Client: The target is a DinB-like domain-containing protein from Chloroflexota, possibly just one domain of it: MSRIDFVTGAPEKYAHLVEALATVATRLRATVEGKRDAELRREPEGAWSAHHVLAHMAVFAQRNGVFIHQMGTMSDPERLPFDEEVETKTWMGKPAASLIDMIEEEIGRTVAFLSHTPDASWGRPGKIRGARRSLRQQVESHGNHMAEHIEQIRTVLATK

The starting binder is a nanobody: QVQLVESGGGLVQAGDSLRLSCAASGRGFRSYSMAWFRQAPGKEREFVAAISWNGRSTYYADSVRGRFTISKDNAKNTVNLRMNSLKSEDTAIYYCAALLFFSGSGFDDYDGETYWGQGTQVTVSS

Backbone model:
């Protein structure tokens, strides 16, 4: 298949952006490996717990995944506002393993979509509250978002 | 949940320096990226500067790069904006913001994921 691109052939120009997303779930599982639920829920002074960060990541894996798909398939879509704090609190009711499974599923859908996205589509526009960005910019932002939160989790779990 | 209070605004002359401070209270300060925005009369609110949650990355609007410096003090729960070589164009209300994420190459949505202070006035006279 000429479109088996997840090794080298996601358009070479954008392959690193897709790879950044594709590794998120594996990196999360490695980061929380061997940690008990109480350790994941501990809130060091002034910081979210690892569990809280996971719930936040799950919300955005879903919301940005949907928006990325819309940007690739619709004309200049807008990501509608939502109450992130309320959604994160709702997801905090789930175990960490369930949150990571959700993140893997949502990001897996996004990666599969992007792996078949032609080069020309990476310039397609979309808006968040009127601020326009390209699909490339949104995918890069999504990957950076996940990576920063993985580092947050590592920091929280290392903090006494 | 985080509450932000800006201070340090005032009336200064062109060429002067000024330091804004933003004190944060509430849970989770160390987990937020922090930013300054400003709004001049009759204009839309615009990005000024941001610093990542761990302090390792900073970002600046082109109009202030080289003149303004953002810093974050996680021990004091504050974020600061040092403003050098002020111009009349810098006159605005400056807002501190706590952001769930800021990517530097583009912005995630500010409204549903952003906590705002009430602002501090900076006026630069020639």
């Amino acid at each position: 298949m000429s479109r088996i691109d997840f090794v080298t052939g996601a358009p070479e120009k954008y392959a690193h952006l897709v790879e950044a997303l594709a590794t998120v779930a594996t990196r999360l599982r490695a980061t929380v490996e061997g940690k008990r639920d109480a350790e994941l829920r501990r809130e060091p002074e002034g910081a979210w717990s690892a569990h809280h960060v996971l719930a936040h990541m799950a919300v955005f894996a879903q919301r940005n995944g949907v928006f990325i798909h819309q940007m690739g398939t619709m004309s200049d879509p807008e990501r509608l506002p939502f109450d992130e704090e309320v959604e994160t609190k709702t997801w905090m009711g789930k175990p960490a393993a369930s949150l990571i499974d959700m993140i893997e599923e949502e990001i897996g859908r996004t990666v599969a979509f992007l792996s078949h996205t032609p080069d020309a589509s990476w310039g397609r526009p979309g808006k968040i509250r009127g601020a326009r960005r390209s699909l490339r910019q949104q995918v890069e932002s999504h990957g950076n978002h996940m990576a920063e939160h993985i580092e947050q989790i590592r920091t929280v779990l290392a903090t006494k | 949940q985080v509450q932000l209070v800006e201070s340090g605004g005032g009336l200064v002359q062109a060429g002067d320096s000024l330091r804004l401070s933003c004190a944060a209270s509430g849970r989770g300060f160390r987990s937020y990226s922090m930013a300054w925005f400003r709004q001049a009369p009759g204009k839309e609110r615009e990005f000024v500067a941001a610093i990542s949650w761990n302090g390792r990355s900073t970002y600046y609007a082109d109009s202030v790069r080289g003149r303004f410096t953002i810093s974050k003090d996680n021990a004091k729960n504050t974020v600061n904006l040092r403003m050098n070589s002020l111009k009349s164009e810098d006159t605005a209300i400056y807002y501190c913001a706590a952001l769930l994420f800021f990517s530097g190459s583009g912005f995630d949505d500010y409204d549903g994921e952003t906590y705002w202070g009430q602002g501090t006035q900076v006026t630069v006279s020639s």

Where does it sit?

Consultant: On a patch of helices and loops, including the target's Gly46, Trp48, His145 and Gln152. Residues are numbered sequentially along each chain, without an antibody scheme. All structures and outcomes here are computed, not measured.

Client: Is the S105D mutant a weaker or stronger partner for the target?

Consultant: Apparently neither, by prediction. Ser105 in the binder's CDR3 only grazes the target's Glu140, and aspartate makes no lasting contact, so little seems at stake. The starting design stays.

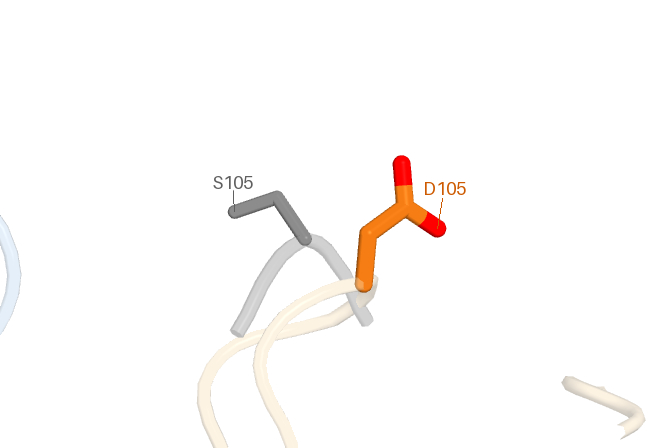
S105D, with no target residue near enough to draw; close-ups show old side chains gray, new ones orange and target residues blue. Throughout, dashed lines are the polar contacts of just the one model drawn; the text goes by what most predictions agree on, which may be fewer bonds.

Client: Does R30N+Y32N+W53Y render the binder less effective?

Consultant: Yes, much less, as predicted, and no reliable pose emerges. In CDR1, Arg30 has a backbone hydrogen bond with the target's Gly46, and Tyr32 rests on its Trp48. CDR2's Trp53 covers the target's Glu151, Gln152 and Thr155. Shrinking all three plausibly removes too much packing, so we drop this mutant.

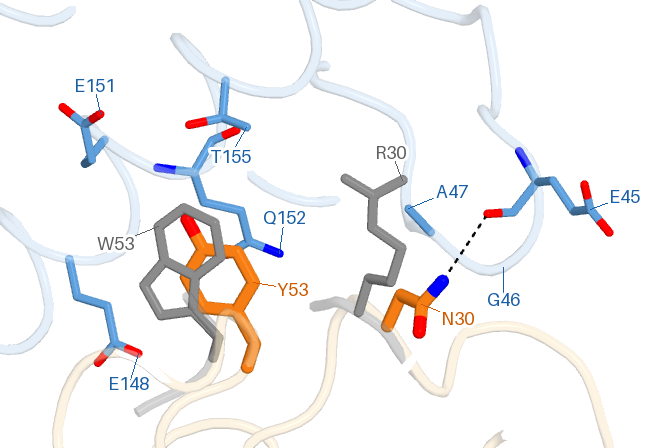
W53Y and R30N, with the target's Gly46, Glu151, Gln152 and Thr155.

Client: Could you say whether R27Y is favourable for binding?

Consultant: Yes, it is predicted to be. Arg27 in CDR1 has only a salt bridge to the target's Glu43. Tyrosine hydrogen-bonds to Glu43 and His52 and packs against both and Trp48. A ring with a polar tip seems to suit this partly aromatic spot, despite lost binder contacts with Glu84 and Glu85. This becomes the best design so far.

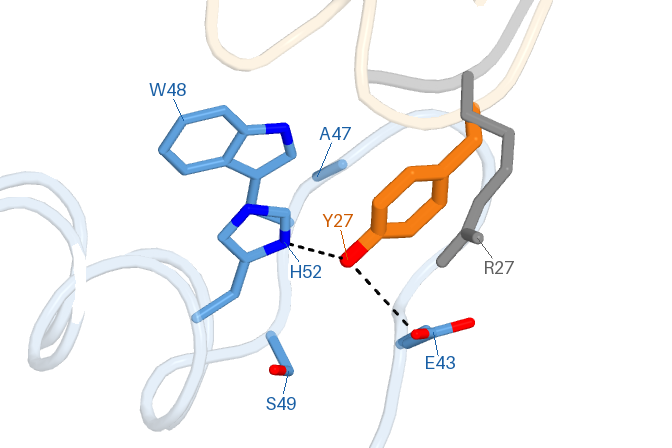
R27Y, with the target's Glu43, Trp48 and His52.

Client: Does Y110P make a weaker or stronger partner?

Consultant: Neither, in the predictions. Proline keeps this CDR3 position's backbone hydrogen bond to the target's Arg129 but loses tyrosine's packing there, which suggests the aromatic ring is dispensable. We leave it out.

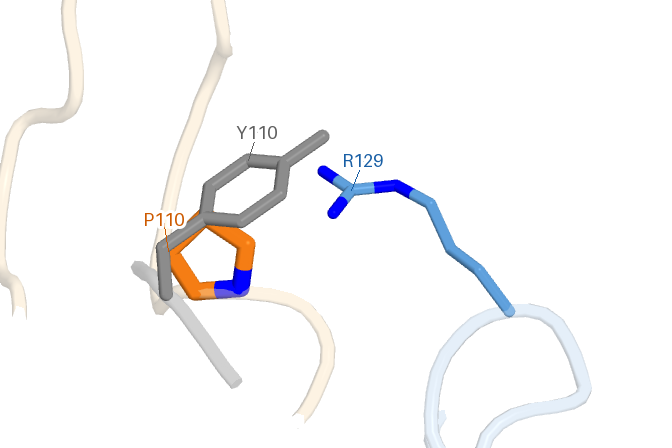
Y110P, with the target's Arg129.

Client: Does F101W+S103D+Y110P, all in CDR3, make the binder less effective?

Consultant: No, it is predicted to be equally effective. Trp101 lies on the target's Asn144, His145 and Glu148, as phenylalanine does. Asp103 hydrogen-bonds to Ser141, which serine only brushes, while Pro110 has just a slight touch on Arg129. Gains and losses may cancel, and the best design so far stands.

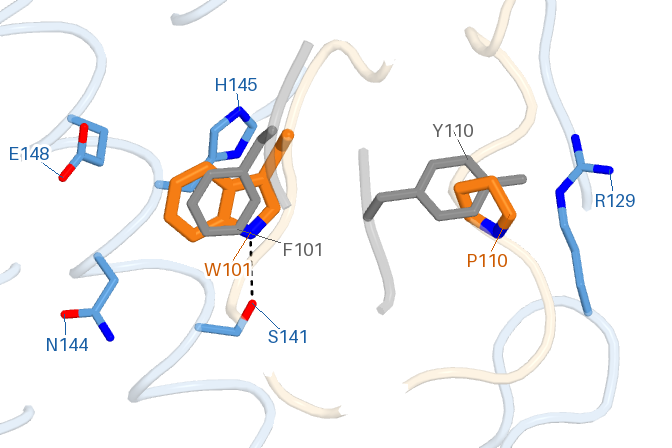
F101W and Y110P, with the target's Arg129, Asn144, His145 and Glu148.

Client: Is Y32L+L100F+G112S a favourable change?

Consultant: It is computed to be neutral. Leu32 preserves the packing on the target's Trp48. In CDR3, Phe100 adds Phe60 and Glu84 to leucine's partners, Trp48 and His56, while position 112 stays peripheral. Contacts slip elsewhere, perhaps offsetting the larger ring, and none of these is kept.

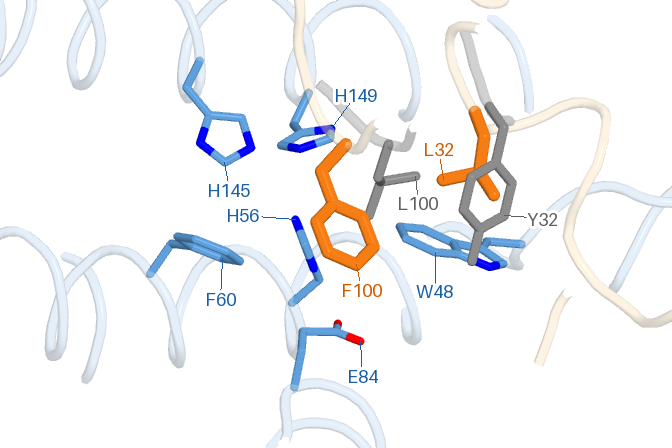
L100F and Y32L, with the target's Trp48, His56, Phe60 and Glu84.

Client: Is the F29W mutant weaker or stronger?

Consultant: Its predicted binding is about the same. This CDR1 residue loses its packing on the target's Gly46 but retains their backbone hydrogen bond, which may be what matters. Phe29 stays.

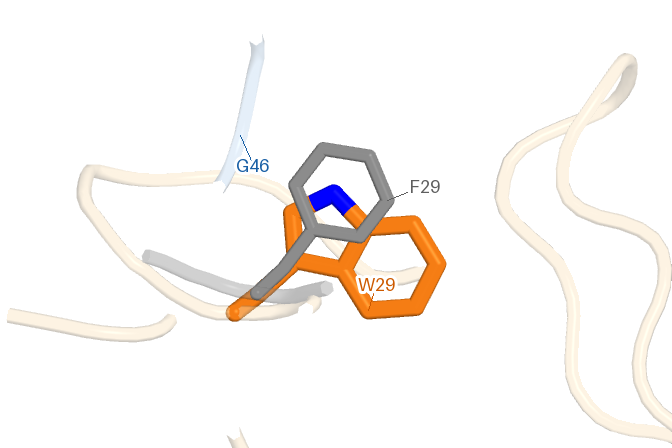
F29W, with the target's Gly46.

Client: Does S52N reduce the binder's effectiveness?

Consultant: No, the expected binding is similar. Ser52 in CDR2 hardly reaches the target's Glu148, and asparagine finds no steady partner. We keep serine.

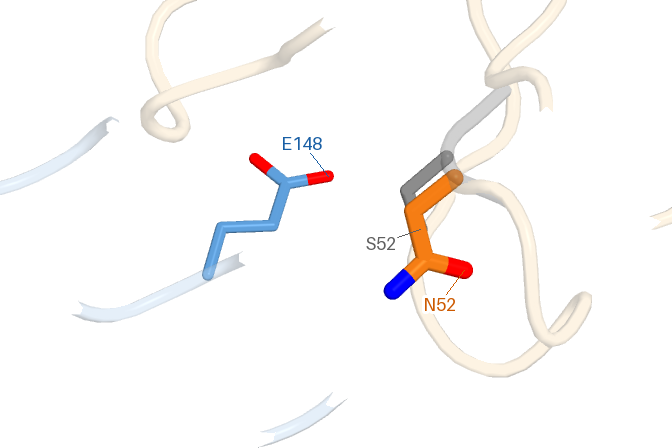
S52N, with the target's Glu148.

Client: Could you say whether S31Y+Y32F+F101L is favourable?

Consultant: It is predicted to be very unfavourable, with no trustworthy pose, and is discarded. CDR1's little Ser31 hydrogen-bonds to the target's Trp48 backbone and, through its own backbone, to Gln152. Tyrosine may crowd that space, though the binder also loses Tyr32's hydroxyl and the Phe101 ring on His145.

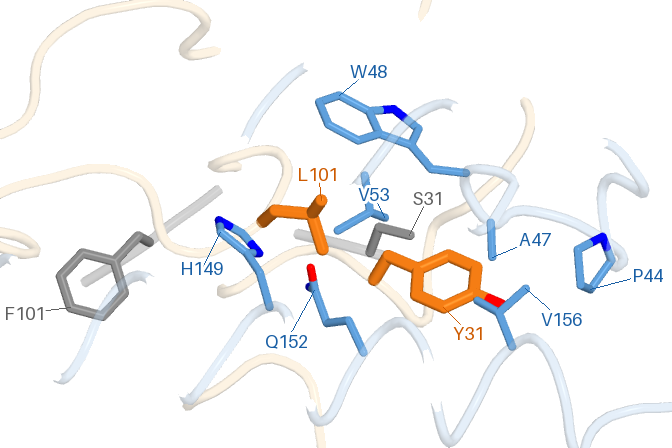
F101L and S31Y overlaid on the earlier design's pose, with the target's Trp48, Val53, His149 and Gln152.

Client: Is G28Q+Y32I+W53E a weaker or stronger partner?

Consultant: Far weaker by prediction, with no dependable pose, so it goes too. CDR1's Gly28 skims the target's residues 46 to 48, and Tyr32 sits on Trp48. Replacing Trp53 would put an acid beside the target's Glu148 and Glu151. Repulsion and lost packing are plausible, but the mutations aren't separated.

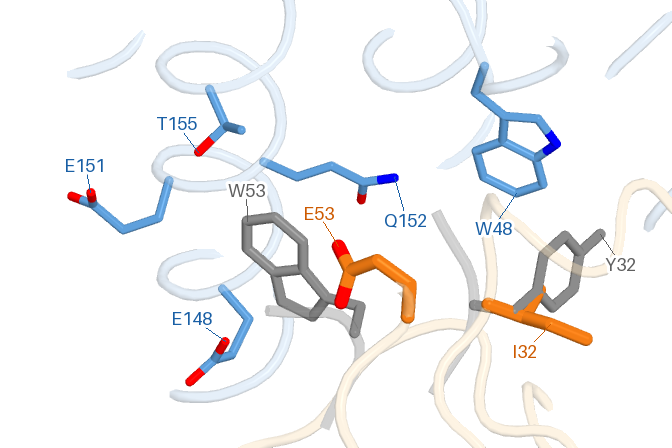
W53E and Y32I, with the target's Trp48, Glu148, Glu151, Gln152 and Thr155.

Client: Does S31N+F101W+S103D render the binder less effective?

Consultant: No, more effective, according to the predictions. Asn31 keeps serine's bonds, and its amide adds a hydrogen bond and packing with the target's Gln152. Trp101 keeps phenylalanine's partners, Asp103 bonds to Ser141, and the binder's Gly28 and Arg30 gain bonds to the target's backbone at Gly46 and Glu45. The CDR3 pair is neutral alongside Y110P, which hints at Asn31 without isolating it. All three join the best design so far.

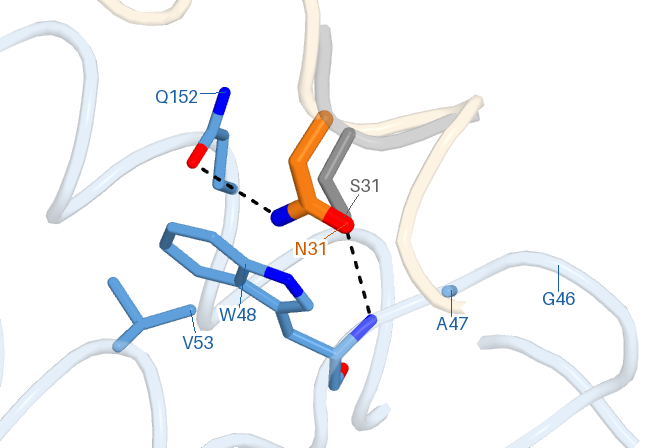
S31N, with the target's Trp48, Val53 and Gln152.

Client: Is the reversion Y27R favourable?

Consultant: No, the prediction is unfavourable. Arginine restores the salt bridge to the target's Glu43 but gives up Trp48 and His52, and neighbouring CDR1 contacts with Glu45 and Gly46 disappear. Tyr27 appears to brace the loop, and it stays.

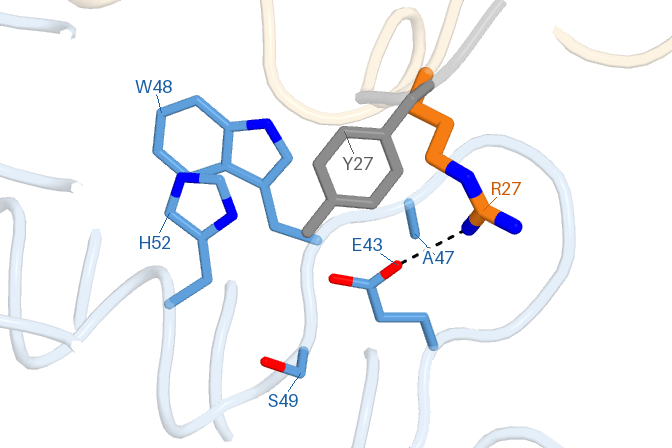
Y27R, with the target's Glu43, Trp48 and His52.

Client: Is Y27I+Y32V+W101Q weaker or stronger?

Consultant: Much weaker, as modelled, and the pose shifts. Ile27 and Val32 make no stable contacts, leaving the target's Trp48 without either tyrosine. Gln101 bonds to Asn64 and touches His145 but loses Asn144 and Glu148. Removing these aromatic rings together probably costs too much surface, so we reject it.

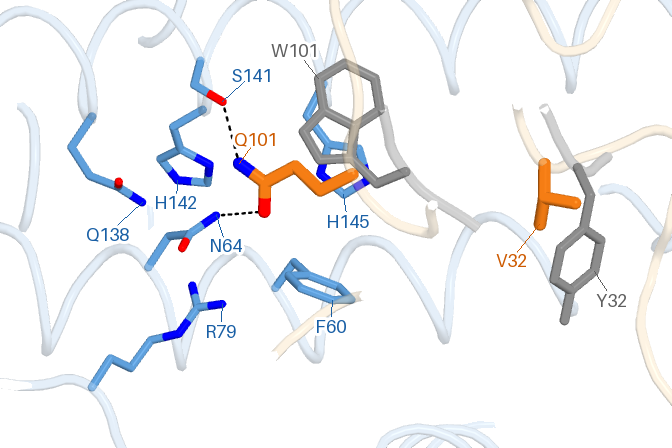
W101Q and Y32V, with the target's Phe60, Asn64 and His145.

Client: Does G26A+Y27R+Y115F make binding less effective?

Consultant: Yes, in the predictions. Arg27 merely grazes the target's Trp48, without tyrosine's bonds to Glu43 and His52. CDR1's Ala26 and CDR3's Phe115 lose only faint contacts, with Gly46 and Glu85 respectively. Since Y27R hurts alone, it is the likely cause, and nothing carries forward.

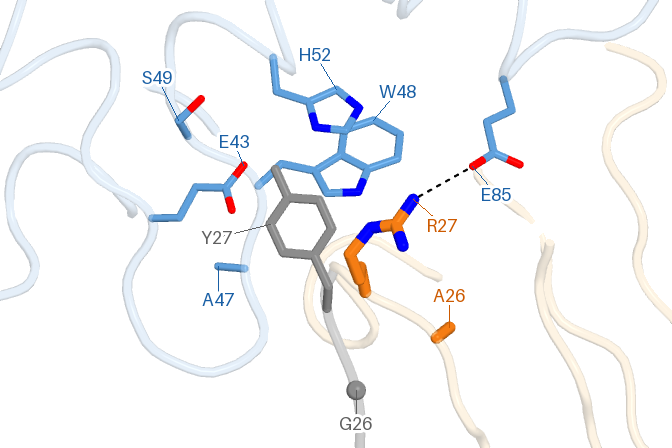
Y27R and G26A, with the target's Glu43, Trp48 and His52.

Client: Could you say whether G28R+F29L+D109E is favourable?

Consultant: The prediction is strongly unfavourable, with no credible pose. Gly28 and Phe29 bond backbone to backbone with the target's Gly46, and CDR3's Asp109 pairs with its Arg133. Glutamate preserves that charge, so I suspect a distorted CDR1, perhaps from losing glycine's flexibility. The best design so far is unchanged.

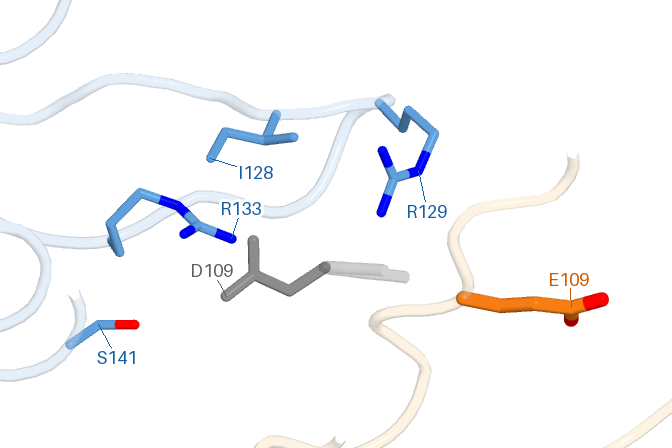
D109E overlaid on the earlier design's pose, with the target's Ile128, Arg129 and Arg133.

Client: Is D108Y+Y110P+E113K, in CDR3, a weaker or stronger partner?

Consultant: Stronger, the predictions indicate, and we keep it. Tyr108 loses aspartate's contact with the target's Ala131. Pro110 trades a backbone bond to Arg129 for added packing on Ile128. Lys113 only brushes Glu84 and Glu85, but removes an acid beside Glu85. Elsewhere, the binder's Phe107 gains Ile128, and Asp103 takes over Arg133 from Asp109. Charge relief and a reshaped loop may both help, though no single mutation can be credited.

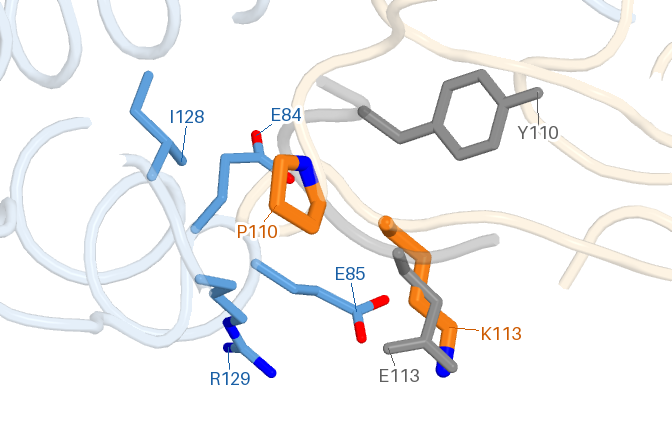
Y110P and E113K, with the target's Glu84, Glu85, Ile128 and Arg129.

Client: Which design is best overall?

Consultant: The one carrying R27Y+S31N+F101W+S103D+D108Y+Y110P+E113K, predicted to bind far better than the start, with a confidently modelled interface: QVQLVESGGGLVQAGDSLRLSCAASGYGFRNYSMAWFRQAPGKEREFVAAISWNGRSTYYADSVRGRFTISKDNAKNTVNLRMNSLKSEDTAIYYCAALLWFDGSGFYDPDGKTYWGQGTQVTVSS

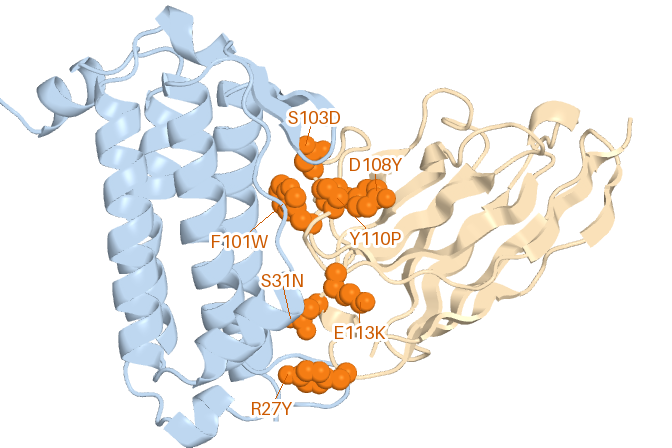
The final complex, with the target pale blue, the binder pale orange and mutated side chains as orange spheres.

Client: What does this target want from a binder?

Consultant: The predictions favour a CDR1 fitted closely to the target's loop around Gly46. That means tyrosine at 27 for Glu43, Trp48 and His52, backbone bonds from 28 to 30, a compact polar residue such as Asn31 for Gln152, and tyrosine or perhaps leucine at 32 against Trp48.

They also favour broad nonpolar side chains: Trp53 over the target's Glu151, Gln152 and Thr155, leucine or phenylalanine at 100 against Trp48 and His56, an aromatic at 101 on Asn144 and His145, and Phe107 and Pro110 by Ile128. The binder's aspartates at 103, 109 and 111 suit the target's arginines at 79, 129 and 133.

They disfavour arginine at 27. On evidence from combined mutations only, avoid bulk at 28 and 31, shrinking 32, 53 or 101 to something small or polar, and acids facing the target's glutamates.